The target, a SpoVT-AbrB domain-containing protein from Bacillaceae, had the sequence: MPFEPLQLARQSGKSLTIDKQHRIRLSATMRQELALTTFTPVVISVDVENKRVGVVKQELAKIPNASVVRPDKRGYLGVAAGKLVVSKLALADADLPLKFEYVGKIDEGSVFWHSFQLVRDVR

The starting binder was a nanobody with the sequence: EVQLVESGGGLVQAGGSLRLSCVASGITVRINAIAWYRQPPGNERDWVATIDGDDTEYADSVKGRFTVSRDNAKNTLYLQMNSLEPEDTATYYCWDDDEGIWGQGTLVTVSS

In silico complex, binder last:
């Protein structure tokens, strides 16, 4: 019998950031929640209209022609992906670093994306 | 509640040294990736250095002059700044790369 508990409580430490060097990092808490080990392949997507970044394990969603990235031992997903996210969101280096706050799984295109919402004022 | 509080800024002559502190609460500095940034007057905030576990990284402009370190027992990061130049004048901030938060900043002024 399947069930999916809904968690509406505030979840500190669940974030995705892009630093000044354009490296995307999943927080340690988020990597633990996703059961990501070093080199577990993920797909990254961008929702431009809502300013969200989506992450899913490749094994959970086979997306044709999607580029796959692999976290390093410190949880960084790479510079190329970071630059592309910044560009697609029409942001500049002056806006870095960026914080995206985890908002849960969102069903889009038959994929349940782990979704991270851009926080414009990180203070 | 997660907080980062910087201190140790001040006025220093060119060639001098300062050590900045970033005291953290609500997170563990040994686990989180934490960076120093600086914002010169009238300019954008620039990355200075990052410490993540045992790994340290530095911007080219500060390599060999600045050293980041941490005291896990005090949950505190340090930025040792040597051979300071007027171009190092800025407000210095901690940033937690896992929590995505800033400290309040500490002003460093380097006079010639």
């Amino acid at each position: 019998m399947p069930f999916e508990p809904l968690q509406l409580a505030r979840q500190s430490g669940k974030s995705l950031t892009i630093d000044k060097q354009h490296r995307i990092r999943l927080s340690a808490t988020m990597r633990q929640e996703l059961a990501l080990t070093t080199f577990t392949p993920v797909v990254i997507s961008v929702d431009v209209e809502n300013k969200r970044v989506g992450v899913v394990k490749q094994e959970l969603a086979k997306i044709p022609n999607a580029s796959v990235v692999r976290p390093d031992k410190r949880g960084y997903l790479g510079v190329a992906a970071g630059k592309l996210v910044v560009s697609k969101l029409a942001l500049a280096d002056a806006d870095l670093p960026l914080k995206f706050e985890y908002v849960g799984k969102i069903d889009e295109g038959s994929v349940f994306w782990h979704s991270f919402q851009l926080v414009r004022d990180v203070r | 509640e997660v907080q980062l509080v910087e201190s140790g800024g001040g006025l220093v002559q060119a060639g001098g040294s300062l050590r900045l502190s970033c005291v953290a609460s609500g997170i563990t500095v040994r686990i989180n990736a934490i960076a120093w940034y600086r914002q010169p007057p009238g300019n954008e905030r620039d990355w200075v250095a990052t410490i993540d576990g045992d790994d340290t990284e530095y911007a080219d402009s500060v390599k060999g002059r600045f050293t980041v370190s941490r005291d896990n027992a005090k949950n505190t990061l340090y930025l040792q700044m040597n051979s300071l130049e007027p171009e190092d004048t800025a407000t210095y901030y901690c940033w937690d790369d896992d929590e995505g938060i800033w400290g309040q900043g500490t002003l460093v002024t380097v006079s010639s």

The site combined strand residues (S15, T17, D19, R23, R25, K99) with neighbouring loops bearing K20, R74, Y76 and P97. Acidic side chains from the binder's CDR2 and CDR3 met its arginines, while framework aromatics lay against K20 and P97. Numbering is sequential along each chain rather than following an antibody scheme.

All structures and effects described here were computed from models of the interface, not measured. At each step, a script made substitutions in the best design so far, the baseline.

## Step 1: D55L and D98E

Together, D55L and D98E lowered computed binding. In CDR2, D55 had formed a salt bridge with target R74, which leucine cannot make. In CDR3, D98 had paired with target R25 and hydrogen-bonded to the backbone of A28. The variant could not be placed reliably, and neither substitution could be singled out.

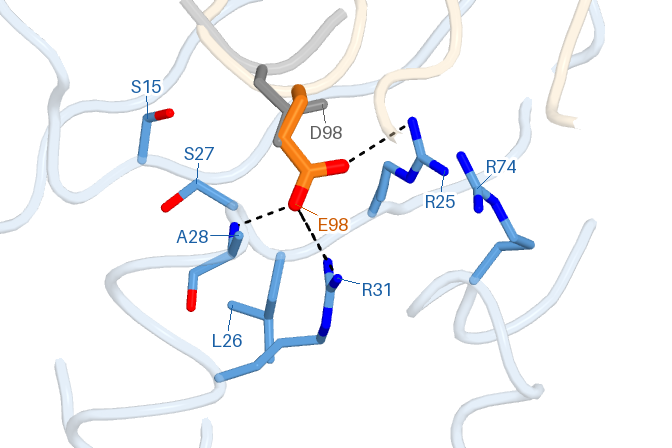
D98E is shown near target R25, S27 and A28, with the old side chain gray, the new one orange and target residues blue. Only one of the repeated predictions is pictured each time, with dashes for its possible hydrogen bonds; the description keeps to bonds found in a majority of the models.

## Step 2: D52E and D97E

D52E with D97E was predicted to diminish binding. D52 in CDR2 had bridged to target R25, while D97 in CDR3 had hydrogen-bonded to Y76, close to the like charge of D19. Both substitutions kept their charge, suggesting that added length mattered, although the pose was uncertain.

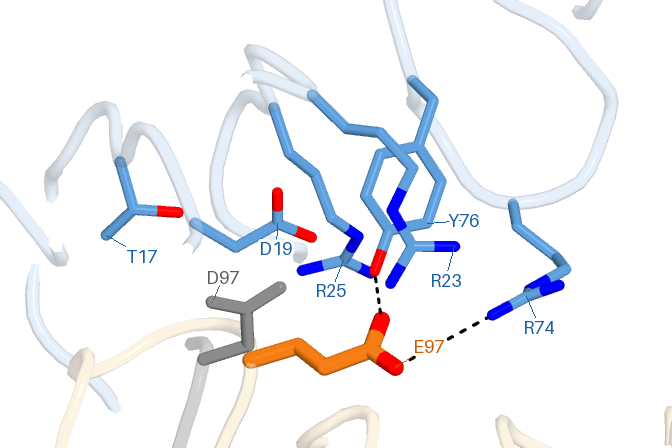
D97E is shown with target T17, D19 and Y76.

## Step 3: D52Q and G100I

Computed binding went down with D52Q and G100I. Glutamine removed the charge that had paired with target R25, and isoleucine added bulk where CDR3 had only grazed T17 and K99. Either could have been responsible, and no dependable pose emerged.

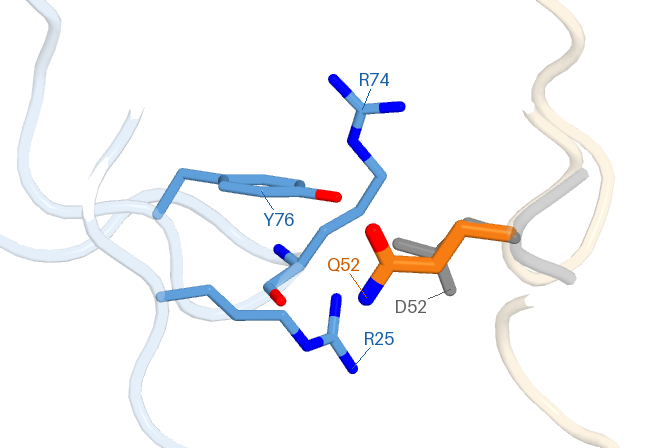
D52Q, overlaid on the baseline pose, is shown with target R25, R74 and Y76.

## Step 4: E99D

E99D reduced predicted binding. The CDR3 glutamate had hydrogen-bonded to target S12 and the backbone of G13. Aspartate, a methylene shorter, may not have reached them, though its placement was unresolved.

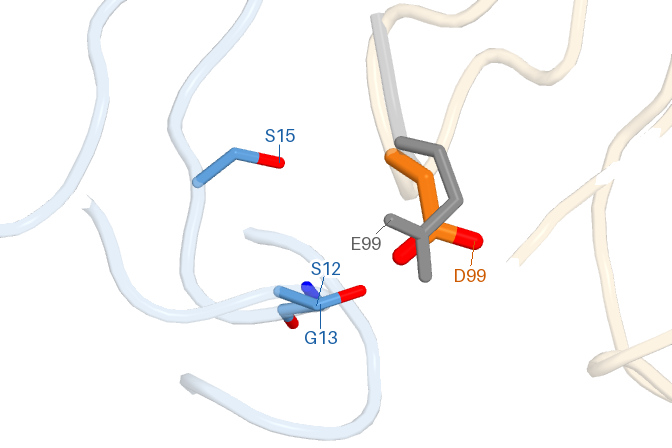
E99D is shown with target S12, G13 and S15.

## Step 5: G100Y

G100Y was also predicted to diminish binding. Glycine had made little contact with target T17 and K99, but that need not have meant room for a ring. Crowding or lost loop flexibility was plausible; the model was too uncertain to say.

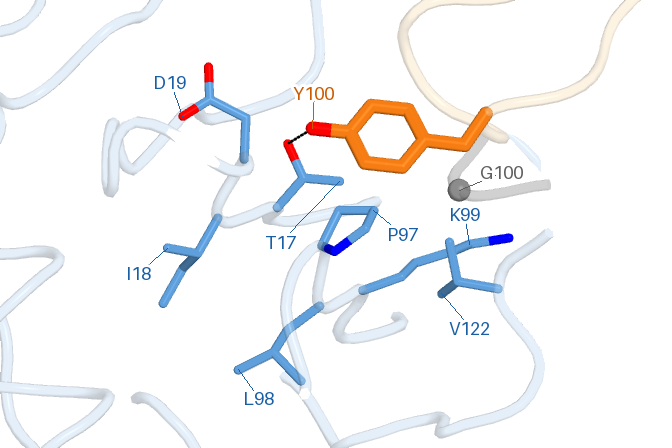
G100Y is shown with target T17, P97 and K99.

## Step 6: D55E

With D55E, computed binding fell. Glutamate retained the charge that had paired with target R74, yet the complex had no reliable pose. A longer side chain may have suited this part of CDR2 poorly.

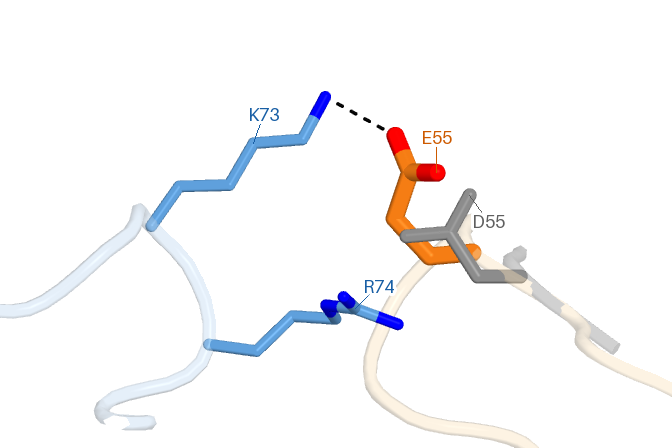
D55E is shown with target K73 and R74.

## Step 7: D98R and E99D

Combining D98R and E99D lowered predicted binding. Arginine put a positive charge where D98 had paired with target R25, so repulsion was plausible. However, the placement was doubtful, and E99D had already been unfavorable alone.

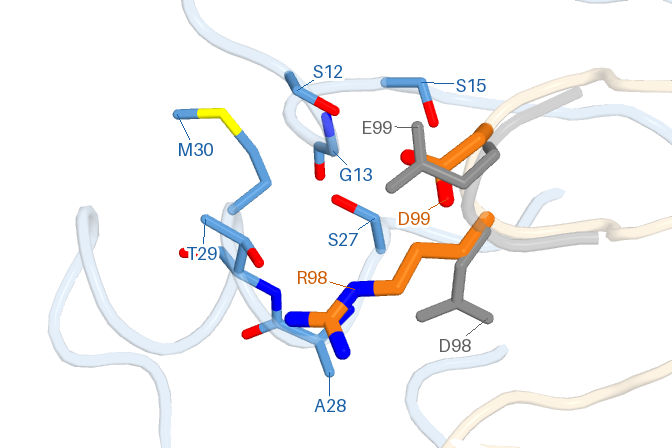
D98R and E99D, overlaid on the baseline pose, are shown with target S12, G13, S27 and A28.

## Step 8: D98Q

D98Q sent computed binding down. Glutamine can hydrogen-bond, but it is longer than aspartate and cannot form the salt bridge with target R25. No trustworthy pose showed which difference mattered.

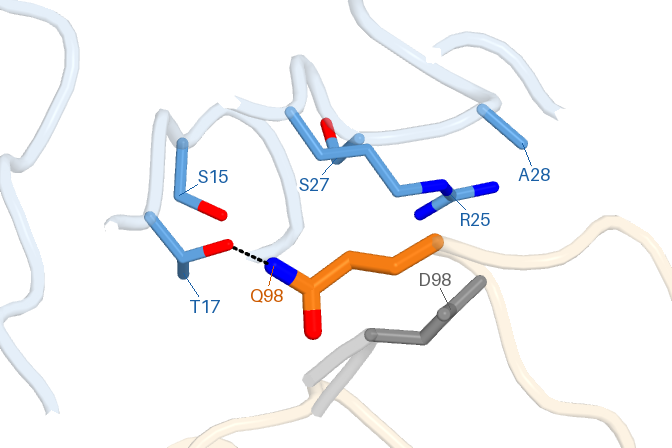
D98Q is shown with target R25, S27 and A28.

## Step 9: D52K

Predicted binding declined with D52K. The aspartate had paired with target R25 and rested against R74. A lysine would probably be repelled by both, although its position could not be established.

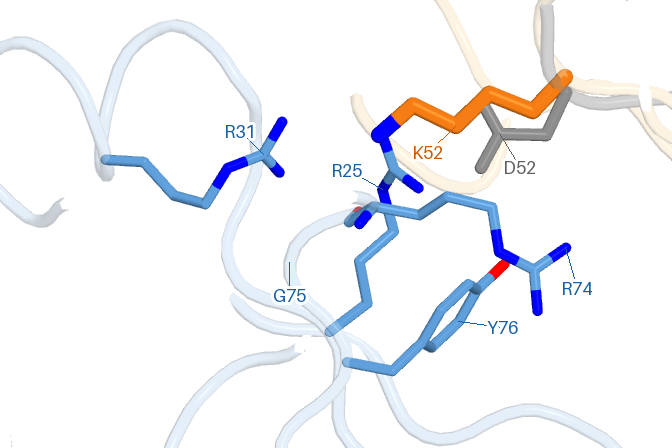
D52K, overlaid on the baseline pose, is shown with target R25, R74 and Y76.

## Step 10: W95K and E99N

W95K and E99N were jointly predicted to diminish binding. The first removed a CDR3 ring that had lain against target P97; the second shortened and neutralized the side chain reaching S12 and G13. The uncertain model did not separate their effects.

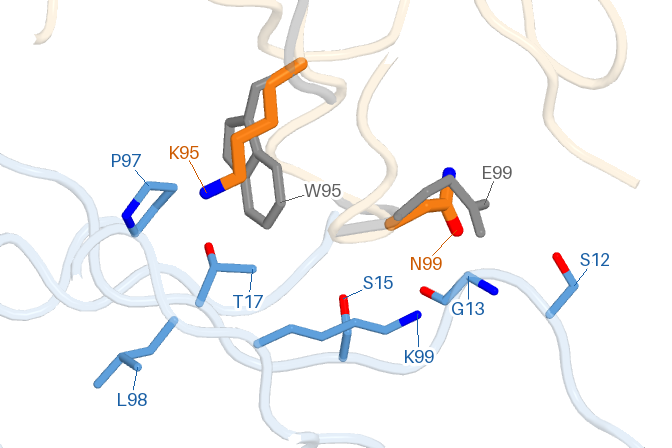
W95K and E99N, overlaid on the baseline pose, are shown with target S12, G13 and P97.

## Step 11: I101Y

Computed binding dropped with I101Y. This CDR3 isoleucine had only brushed target K99, and the variant lacked a credible pose, so the contacts did not explain the result.

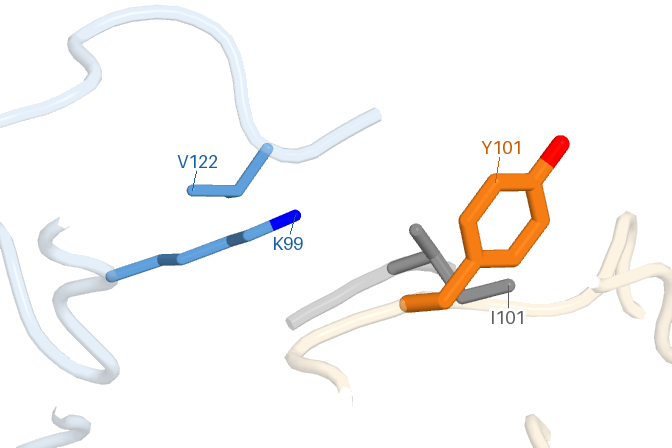
I101Y is shown with target K99 and V122.

## Step 12: W95V

W95V lowered computed binding. Tryptophan had offered target P97 a broad aromatic face, a common partner for proline. Valine is hydrophobic but probably too small to replace it, though the pose remained in doubt.

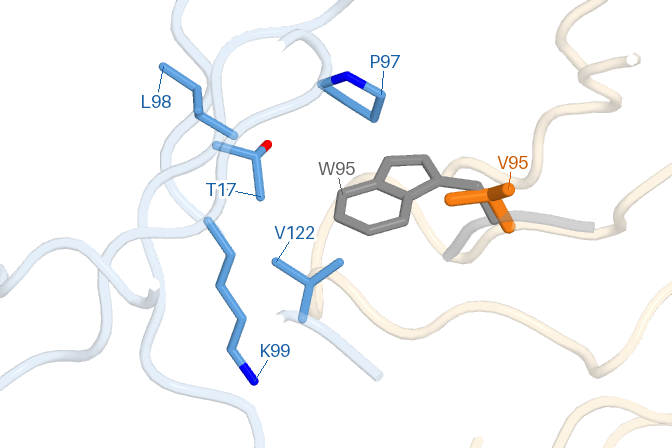
W95V, overlaid on the baseline pose, is shown with target T17 and P97.

## Step 13: E99I

E99I was predicted to diminish binding, again without a reliable placement. Isoleucine cannot make glutamate's side-chain hydrogen bonds to target S12 and G13. Taken with E99D, this suggested that both reach and polarity mattered.

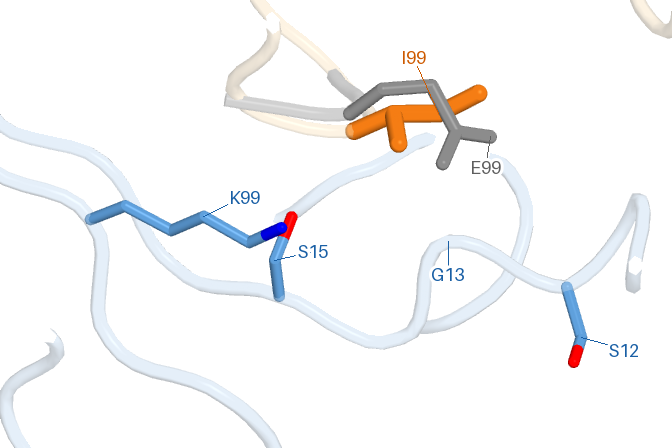
E99I is shown with target S12, G13 and K99.

## Step 14: D97G

With D97G, computed binding went up. Glycine kept the backbone hydrogen bond to target T17 and gave up the bond to Y76, but also removed a negative charge beside D19. Binder W95 gained packing against T17 and D19, and framework R45 against target R123. Relieved repulsion and a closer fit probably outweighed the lost bond. This variant became the baseline.

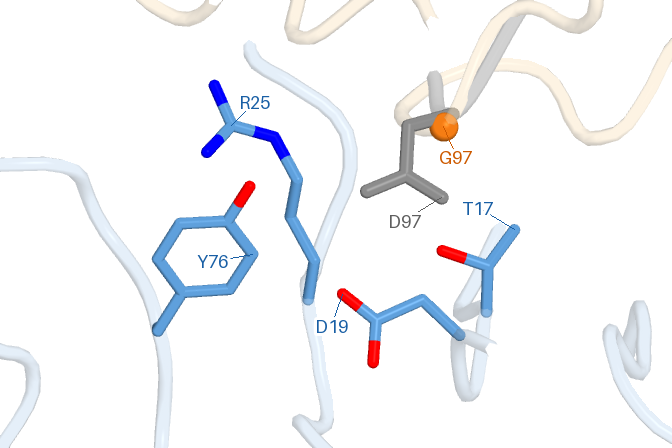
D97G is shown with target T17, D19 and Y76.

## Step 15: D98E

D98E, now alone, sharply reduced predicted binding. In the new baseline, D98 had formed salt bridges with target R25 and R31 while hydrogen-bonding to the backbone of A28. The variant could not be positioned with confidence, but since the charge was unchanged, this network appeared to require aspartate's length.

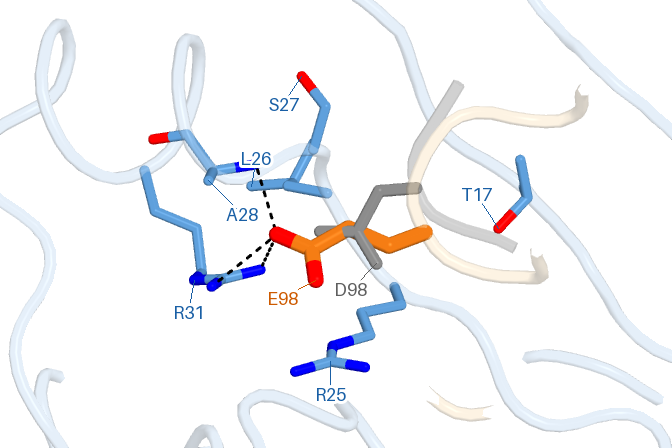
D98E is shown with target R25, A28 and R31.

## Step 16: G100Q

Computed binding fell steeply with G100Q, and the pose was unreliable. Glycine's contact with target T17 and K99 had been marginal. A flexible polar residue was thus unfavorable, as tyrosine had been, suggesting that the loop needed glycine's small size or backbone freedom.

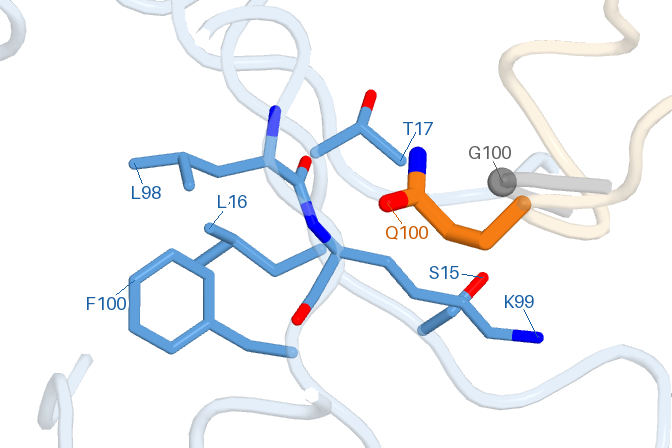
G100Q, overlaid on the baseline pose, is shown with target T17 and K99.

## Step 17: D55G and E57D

D55G and E57D were predicted to boost binding greatly. Position 55 exchanged its salt bridge with target R74 for a backbone hydrogen bond to that residue. In the same CDR2, E57 had paired only with R23, whereas D57 bridged both R23 and R74. Framework Y37 gained packing on target K20, while R45 lost its packing on R123.

The shorter side chains may have let the loop settle closer to the arginines, but neither substitution was tested alone. Both joined D97G in the baseline.

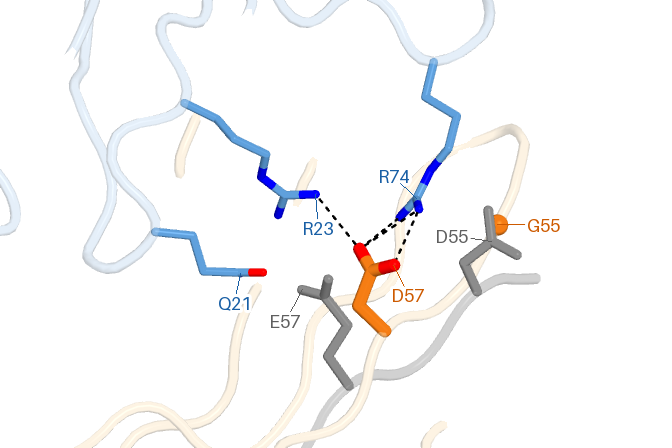
D55G and E57D are shown with target Q21, R23 and R74.

## Step 18: A33G and D52A

A33G with D52A brought computed binding down. A33 in CDR1 had packed against target R25, which glycine scarcely reached. D52 had by now been pairing with R74 and hydrogen-bonding to Y76; alanine replaced these bonds with packing on both and a backbone hydrogen bond to R74. Either loss could have contributed.

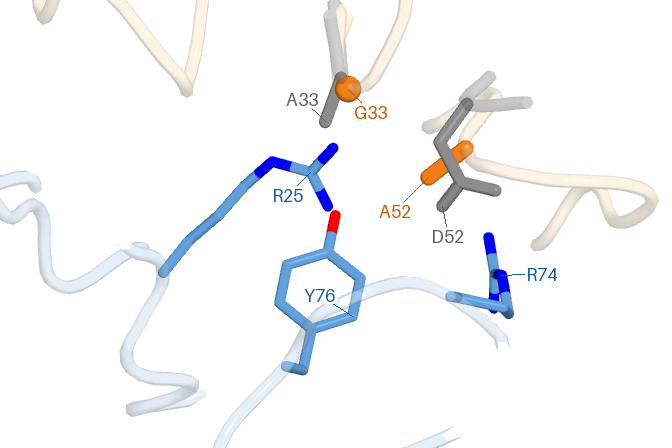
A33G and D52A are shown with target R25, R74 and Y76.

## Step 19: G55D and G97Y

G55D and G97Y were predicted to diminish binding substantially. D55 formed salt bridges with target K73 and R74, and Y97 hydrogen-bonded to D19 and packed against D19 and R25. However, the pose shifted and the backbone bond to T17 disappeared. Binder D52 switched from R74 to R25, D57 lost R23, and A33 left R25. The new contacts apparently did not repay this disruption, which could not be assigned to either substitution.

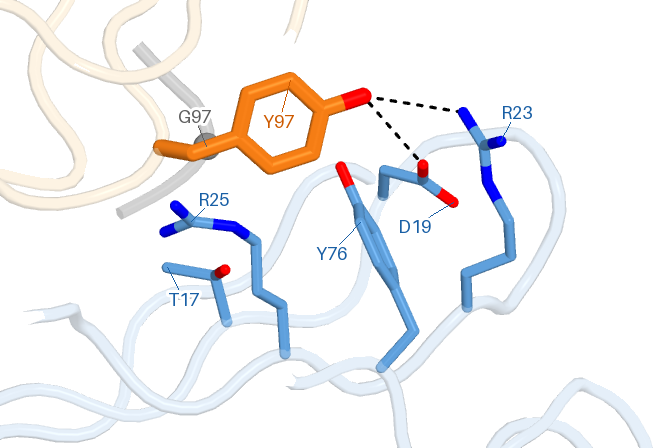
G97Y is shown with target T17, D19 and R25.

## What the predictions favored

The best design came from step 17 and carried D55G, E57D and D97G. Its interface was modelled with confidence, and its computed binding was far above that of the starting nanobody.

Its sequence was: EVQLVESGGGLVQAGGSLRLSCVASGITVRINAIAWYRQPPGNERDWVATIDGDGTDYADSVKGRFTVSRDNAKNTLYLQMNSLEPEDTATYYCWDGDEGIWGQGTLVTVSS

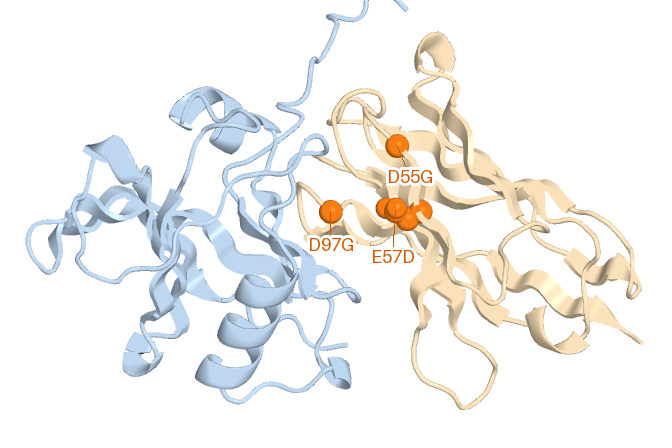
The final complex is shown with the target pale blue, the binder pale orange and the side chains that differ from the start as orange spheres.

The predictions favored short acidic side chains against the target's arginines: binder D98 at R25 and R31, D52 at R74, and D57 between R23 and R74. Binder position 99 needed glutamate's reach toward the S12–G13 loop. W95 supplied a broad ring over target T17, D19 and P97, supported by the untested framework aromatics Y37, W47 and W102 around K20 and P97.

Glycine was preferred at binder positions 97 and 100 and, in combination with D57, at 55. The changes to avoid, by these predictions, were an acid beside target D19, bulk at those glycines, a smaller residue at 95, and any lengthening, neutralization or charge reversal at 52 or 98.